Q: The target is an acyl-CoA thioester hydrolase from Bacillota.

Target sequence: MINYILKGVIKMKTQFRVRYKETDRMGIVYHSNYIVWFDVGRTELLRSLGFDYRHLEEIGLMLPVVEVNVKYKSPSYYDDLIEIEASILEVSRVKVKFGYKVYRGQTLLAEGYTVHGFTDNNLKPIALNKFNKEIYELFLKSAVSNLEDKG

Starting minibinder: MRVIVDFPDNVTPAAIDAAYLDVVERYAGQLQPGKPQEVNVRPRLRRRGDRVELEIVMTIRDQ

Predicted complex (target, then binder):
Amino acid sequence: MINYILKGVIKMKTQFRVRYKETDRMGIVYHSNYIVWFDVGRTELLRSLGFDYRHLEEIGLMLPVVEVNVKYKSPSYYDDLIEIEASILEVSRVKVKFGYKVYRGQTLLAEGYTVHGFTDNNLKPIALNKFNKEIYELFLKSAVSNLEDKG
Amino acid sequence: MRVIVDFPDNVTPAAIDAAYLDVVERYAGQLQPGKPQEVNVRPRLRRRGDRVELEIVMTIRDQ
Repeated sequence: MINYILKGVIKMKTQFRVRYKETDRMGIVYHSNYIVWFDVGRTELLRSLGFDYRHLEEIGLMLPVVEVNVKYKSPSYYDDLIEIEASILEVSRVKVKFGYKVYRGQTLLAEGYTVHGFTDNNLKPIALNKFNKEIYELFLKSAVSNLEDKG
Repeated sequence: MRVIVDFPDNVTPAAIDAAYLDVVERYAGQLQPGKPQEVNVRPRLRRRGDRVELEIVMTIRDQ
């Protein structure tokens, strides 16, 4: 696990091999699998911040996705070694935006973001700063946009 | 593209995620695998009486 804590920003890098079932008959990875890879990176990022989805669920906090954006730049293939880099880009009281970059070696294969709302376990919207101030402040502290404000 | 999926009101977040990913996989993976593209997906949940509706709007742009 490699964490970069620069001015309070955390980036999480996770590696894995492309599996055969993730590819078409020519060995090219289906576009949808990159979104699953985003989820892998986000899950590991949250774990590096001290909690995972089970912990969030236990305190009654859900993060349903409300937007996904992927820019596919170059294909990946069966057995490629993939590195997913995940970070928190922006946080508000009602949503969080995660950023992602997908690499094979030095080649950027895809990049994008996801936006998640904050809800309780019944999918009712909440304000995170009132629901759990510690997690809210941690997300704020970890977000890239706070570093840009000091530029 | 617009896809609507209906659920009973006791649907779980996991079931919603699975349905959303299935729609994305069917559409994006079938049309243009391996081509440079930008894909934007906006899932939106609405409670409609005792049902939950998941509306998925997806756009694809060639790079």

A: All structures and outcomes here are computed predictions, not laboratory measurements.

Q: What does p.Glu25Ser do in the binder's first helix?

A: Predicted affinity decreases. Glu25 only grazes target Ser32, whereas serine hydrogen-bonds to it, so the contacts don't explain the loss. The starting design remains the parent, the best so far, on which each trial builds.

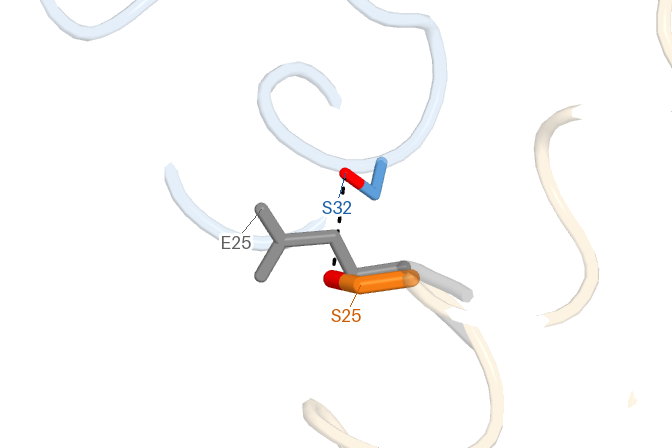
Close-up of p.Glu25Ser, with the old side chain gray, the new one orange and target Ser32 blue. In every panel, a dashed line is a polar contact in that particular model; a bond that most other predictions lack is treated as absent in the text.

Q: And p.Asn40Lys, in the binder's second strand?

A: It is predicted to bind more weakly. Asn40 hydrogen-bonds to target Glu67, while lysine merely brushes that residue and its neighbors, despite having the complementary charge.

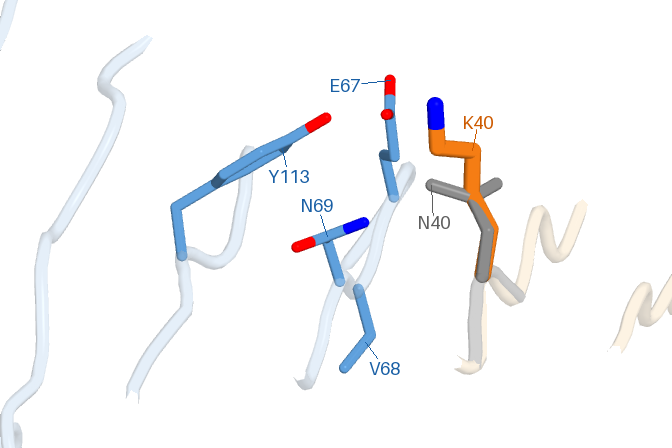
The p.Asn40Lys mutation with target Glu67, Val68, Asn69 and Tyr113.

Q: What about p.Val41Gly, next along the strand?

A: This is predicted to be damaging. The backbone hydrogen bond to target Val68 survives, and new contacts even appear elsewhere. Valine favors a strand conformation, so flexible glycine may leave this segment less ready to pair with the target.

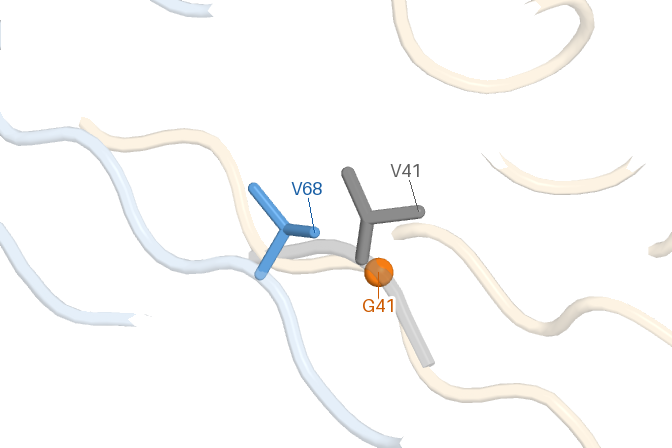
The p.Val41Gly mutation beside target Val68.

Q: How does p.Glu38Tyr fare on the same strand?

A: Predicted affinity decreases sharply. Glu38 hydrogen-bonds to target Asn69 and rests against target Lys71, a polar setting suited to a carboxylate. The tyrosine variant cannot be placed reliably, so its contacts are unknown.

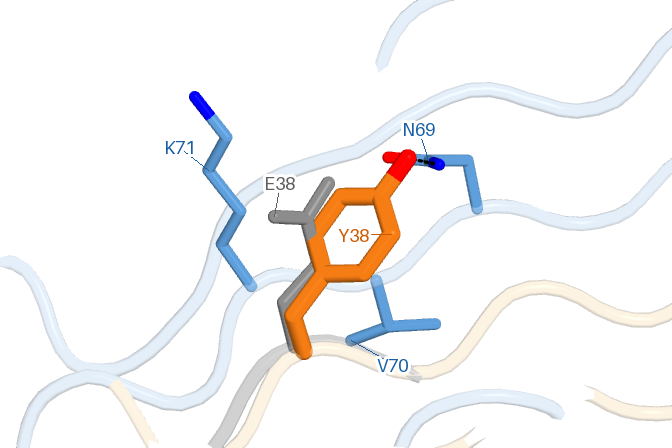
The p.Glu38Tyr mutation with target Asn69, Val70 and Lys71.

Q: And p.Glu38Leu?

A: It is predicted to bind far more weakly, again without a trustworthy binding geometry. Neither an aromatic nor an aliphatic side chain can stand in, suggesting that glutamate's charge or hydrogen bonding matters here.

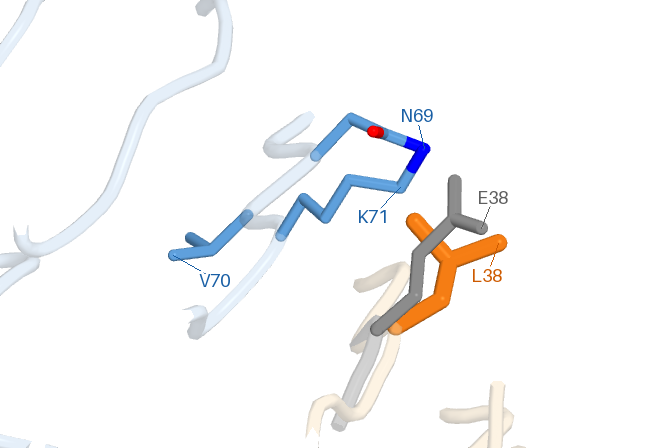
Target Asn69, Val70 and Lys71 around p.Glu38Leu.

Q: What happens with p.Ala18Arg, in the first helix?

A: Predicted affinity is essentially unchanged. Neither side chain engages the target consistently, which may explain why so large a chemical change matters so little. The parent keeps alanine.

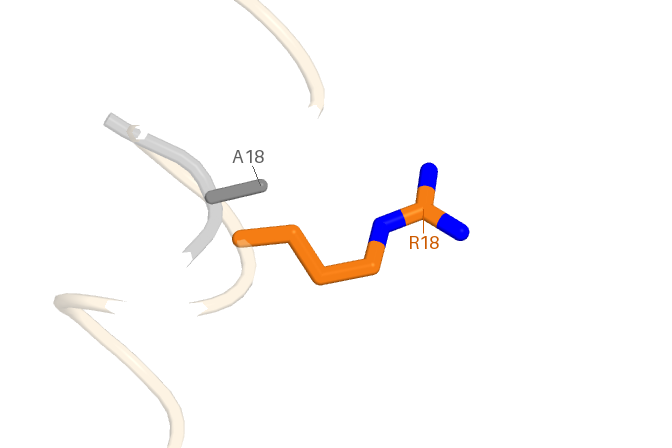
The p.Ala18Arg mutation, with no target residue near enough to draw.

Q: And p.Pro36Arg, in the loop before the second strand?

A: The design is predicted to bind more tightly and becomes the parent. Proline skims target Tyr72 and Lys73, whereas arginine lies against Lys73, and binder Pro33 gains contact with target His31. The added packing, or a freer backbone, may outweigh bringing two positive charges together.

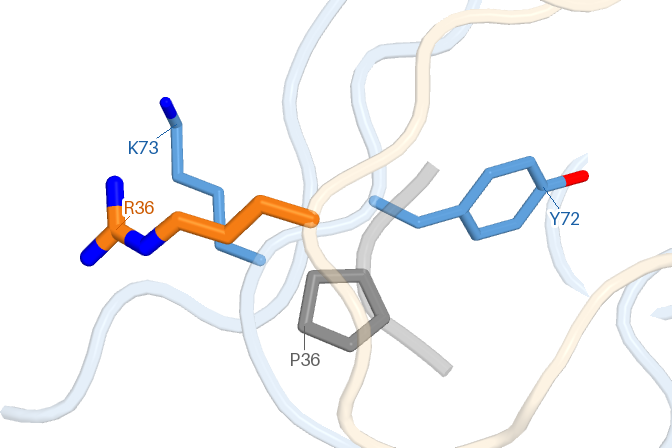
The p.Pro36Arg mutation beside target Tyr72 and Lys73.

Q: What does p.Gln37Tyr do at the start of that strand?

A: It is predicted to be tolerated, without benefit, and is not kept. Both residues form a backbone hydrogen bond with target Tyr72, an interaction that needs no particular side chain. Binder Pro33 loses its contact with target His31.

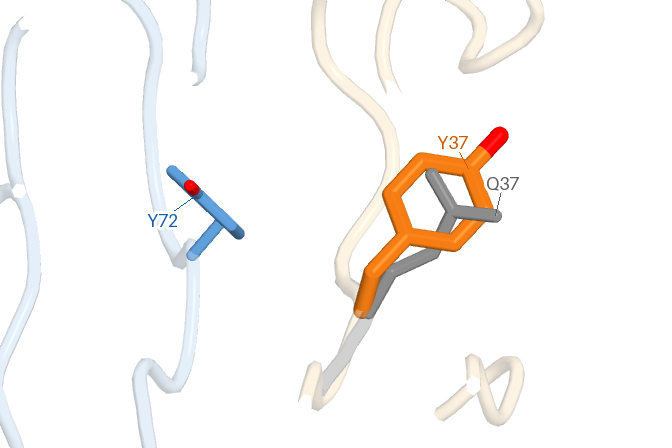
The p.Gln37Tyr mutation next to target Tyr72.

Q: And p.Arg44Ile, farther along?

A: Predicted affinity holds level, so Arg44 stays. Neither residue has a lasting contact with the target. Binder Asp17 comes near the similarly charged target Asp39, with no evident net cost.

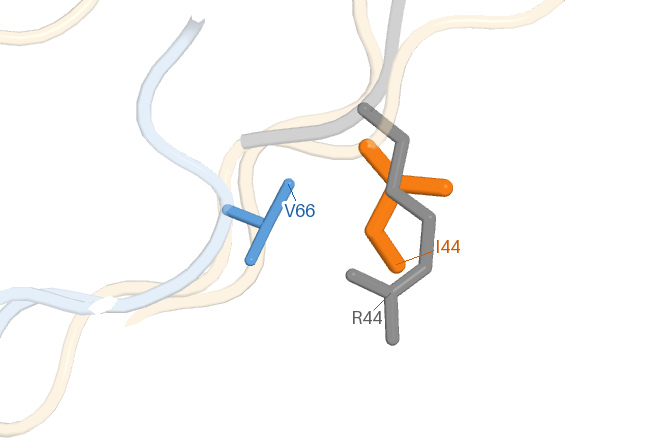
The p.Arg44Ile mutation with target Val66.

Q: Back in the loop, what about p.Pro33Tyr?

A: It is predicted to bind about as tightly as the parent. Like proline, tyrosine sits against target Ile28 and His31, and it adds a hydrogen bond to target Asp24. That bond may only repay the cost of displacing water. Proline is retained.

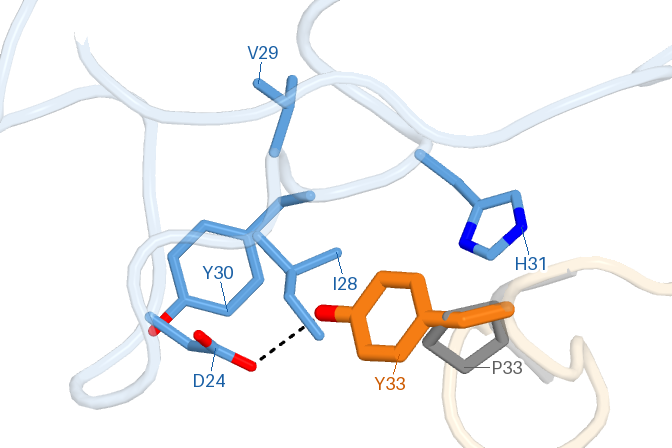
The p.Pro33Tyr mutation among target Asp24, Ile28, Val29, Tyr30 and His31.

Q: How does p.Asn40Lys fare now that the parent carries Arg36?

A: It is predicted to be severely damaging. Lysine replaces asparagine's hydrogen bond to target Glu67 with a salt bridge. Binder Arg36 and Arg44 gain hydrogen bonds to the target backbone, while binder Pro33 leaves target His31. These contacts don't account for so large a loss, but lysine is disfavored in both backgrounds.

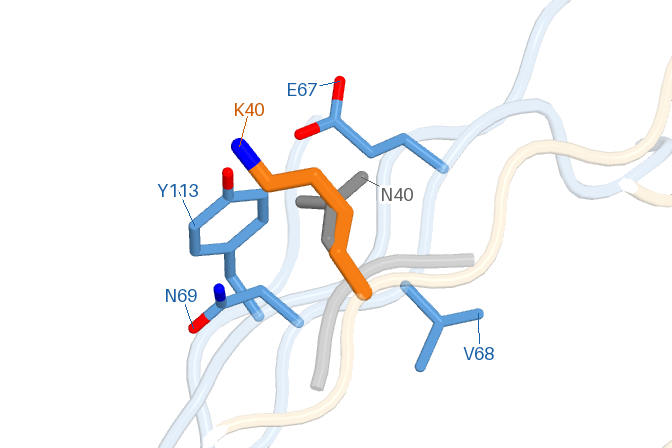
Target Glu67, Val68, Asn69 and Tyr113 around p.Asn40Lys.

Q: What comes of p.Pro43Leu, in the second strand?

A: Predicted affinity increases, and Leu43 joins the parent. Leucine keeps proline's contacts with target Val65 and Val66 and adds a backbone hydrogen bond to Val66. Proline has no amide hydrogen to donate, so replacing it plausibly extends the strand pairing. Elsewhere, binder Tyr20 gains packing against target Ile35, and binder Asp17 approaches target Asp39.

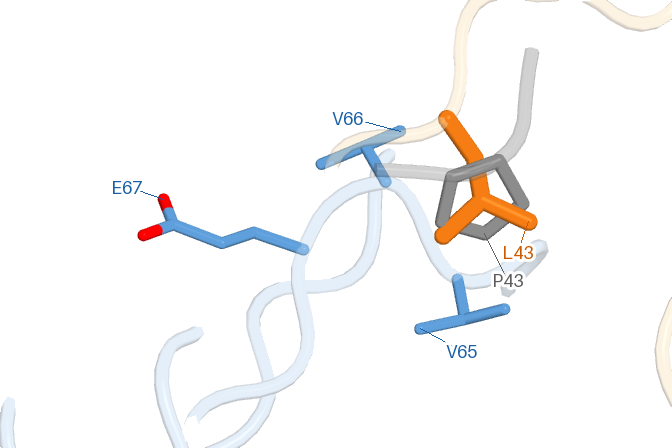
The p.Pro43Leu mutation with target Val65, Val66 and Glu67.

Q: And p.Gln30Ser, in the loop after the helix?

A: This mutation is predicted to be advantageous and is carried forward. Glutamine has no stable partner, but serine hydrogen-bonds to target Asp24 and nestles against target Ile28. Binder Val24 and Ala28 now meet target His31, and binder Glu25 meets target Tyr30, although binder Tyr20 and Pro33 part from target Val65 and His31, respectively. The shorter side chain may let this region settle closer.

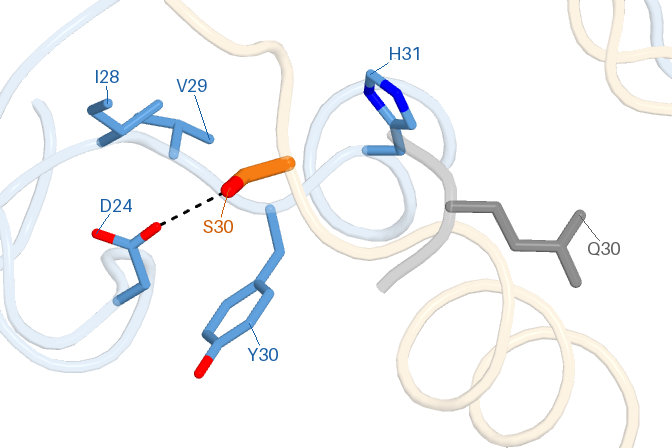
The p.Gln30Ser mutation, with the old binder overlaid on the new pose, near target Asp24, Ile28, Val29, Tyr30 and His31.

Q: What does p.Glu25Ile do in the helix?

A: Predicted affinity decreases steeply. In this parent, Glu25 leans on target Tyr30 and hydrogen-bonds to target Ser32. Isoleucine loses both interactions and simply presses against Ser32, whose hydroxyl is probably poorly served by a nonpolar neighbor.

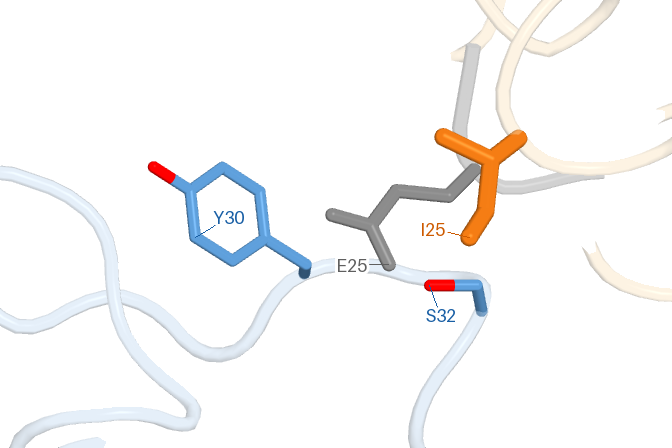
The p.Glu25Ile mutation beside target Tyr30 and Ser32.

Q: And p.Leu21Val, a helical turn earlier?

A: It is predicted to be tolerated, though not an improvement, so leucine stays. Leu21 packs against target Ile35 and Val36, which the shorter valine hardly reaches. That packing seems dispensable, or is offset as binder Glu25 fits more closely against target Ser32.

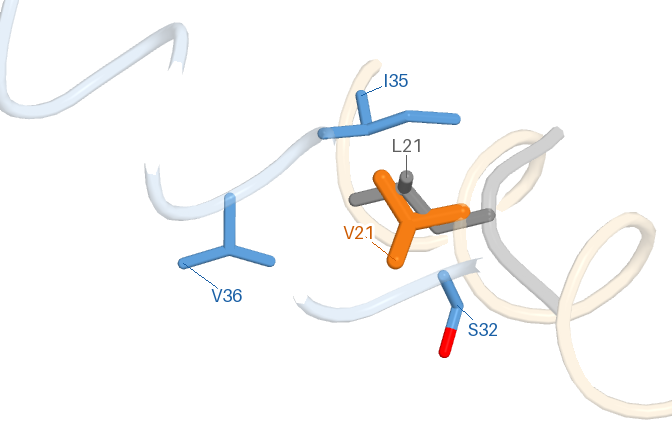
The p.Leu21Val mutation with target Ser32, Ile35 and Val36.

Q: What about its neighbor, p.Tyr20Met?

A: Predicted affinity barely moves, and the parent stands. Methionine covers target Ile35 and Val68 as tyrosine does, suggesting that hydrophobic bulk matters more than the ring. The helix loses some contacts with target Tyr30 and His31 without apparent penalty.

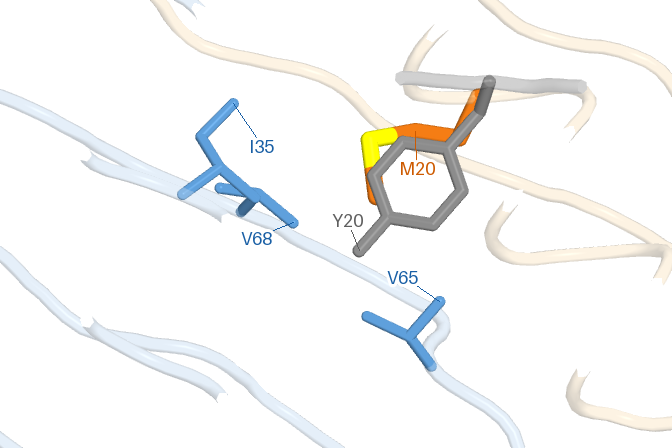
The p.Tyr20Met mutation among target Ile35, Val65 and Val68.

Q: And p.Asp6Ser, in the binder's first strand?

A: The prediction is neutral, and the mutation is not adopted. Neither aspartate nor serine makes a persistent contact with the target.

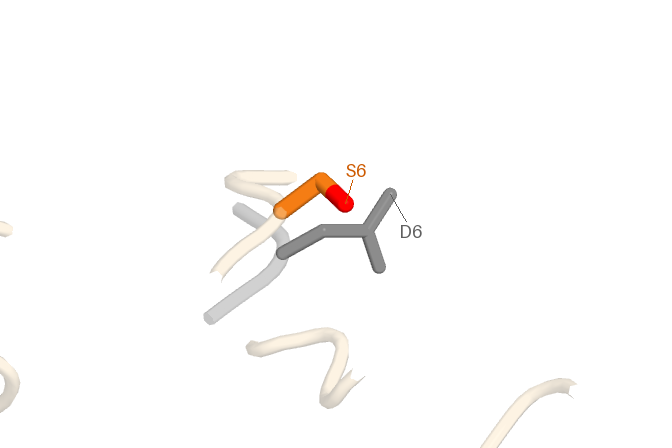
The p.Asp6Ser mutation, with no target residue within drawing range.

Q: How does p.Leu43Phe fare in the second strand?

A: The variant is predicted to bind much more weakly. Phenylalanine keeps leucine's backbone bond and packing, and also reaches target Glu67 and Val68. However, binder Tyr20 shifts from target Ile35 to Val65, and binder Val24 loses target His31. The larger ring may disturb how the helix sits.

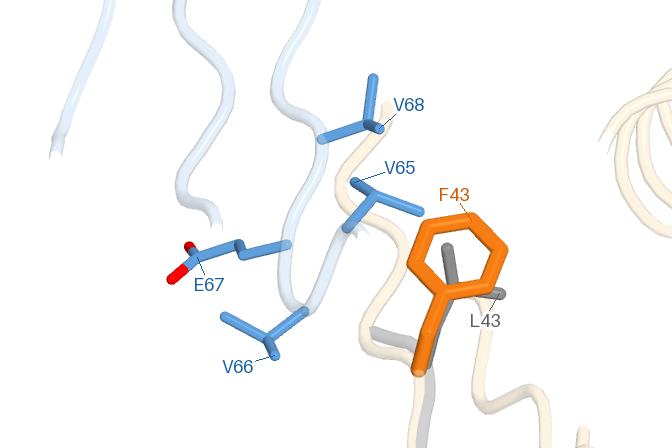
The p.Leu43Phe mutation with target Val65, Val66, Glu67 and Val68.

Q: And p.Glu25Asp, in the helix?

A: It is predicted to be tolerated, with no gain, so glutamate stays. Aspartate keeps the hydrogen bond to target Ser32 and packs there instead of against target Tyr30, while binder Gly29 gains a backbone hydrogen bond to target His31. Serine also bonded to Ser32 yet fared worse, albeit in an earlier parent, so the acidic group may be what counts.

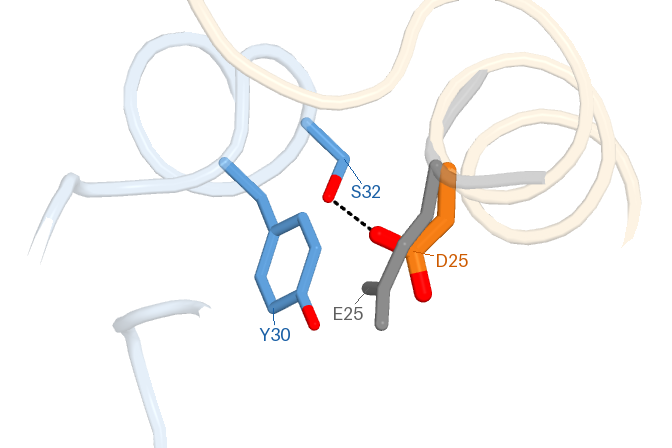
Target Tyr30 and Ser32 beside p.Glu25Asp.

Q: Which design is best overall?

A: The one combining p.Gln30Ser, p.Pro36Arg and p.Pro43Leu. It is predicted to bind far more tightly than the starting design, and its interface is modelled with confidence.

Final sequence: MRVIVDFPDNVTPAAIDAAYLDVVERYAGSLQPGKRQEVNVRLRLRRRGDRVELEIVMTIRDQ

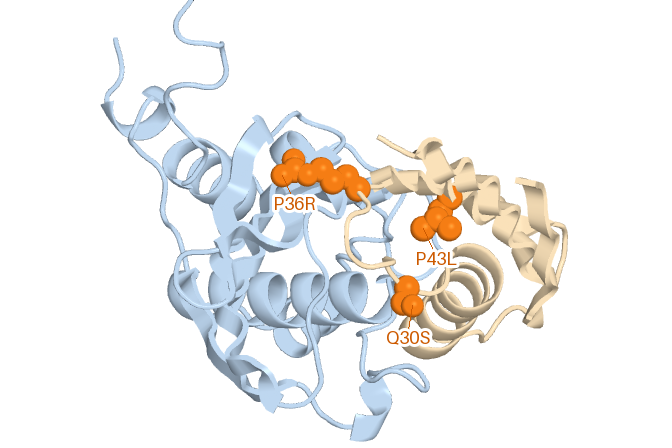
The whole final complex, with the target pale blue, the binder pale orange and side chains that differ from the start as orange spheres.

Q: What does this target want from a binder?

A: The predictions favor a strand whose residues 37, 39, 41 and 43 pair through their backbones with target Tyr72, Val70, Val68 and Val66. Along that binder strand, they prefer glutamate at 38, asparagine at 40, a strand-forming residue such as valine at 41, and leucine at 43, which offers both an amide hydrogen and moderate bulk. Binder Arg42 forms a salt bridge with target Glu67, though no trial tests its value.

In the binder's loop, they favor a small polar serine at 30, facing target Asp24, and arginine over proline at 36. In its helix, they favor an acidic residue at 25, by target Ser32, while hydrophobic positions 20 and 21 accept methionine and valine, respectively.

They argue against tyrosine or leucine at binder position 38, lysine at 40, glycine at 41, proline or phenylalanine at 43, and serine or isoleucine at 25. An extra contact, even a salt bridge, does not by itself mean higher predicted affinity.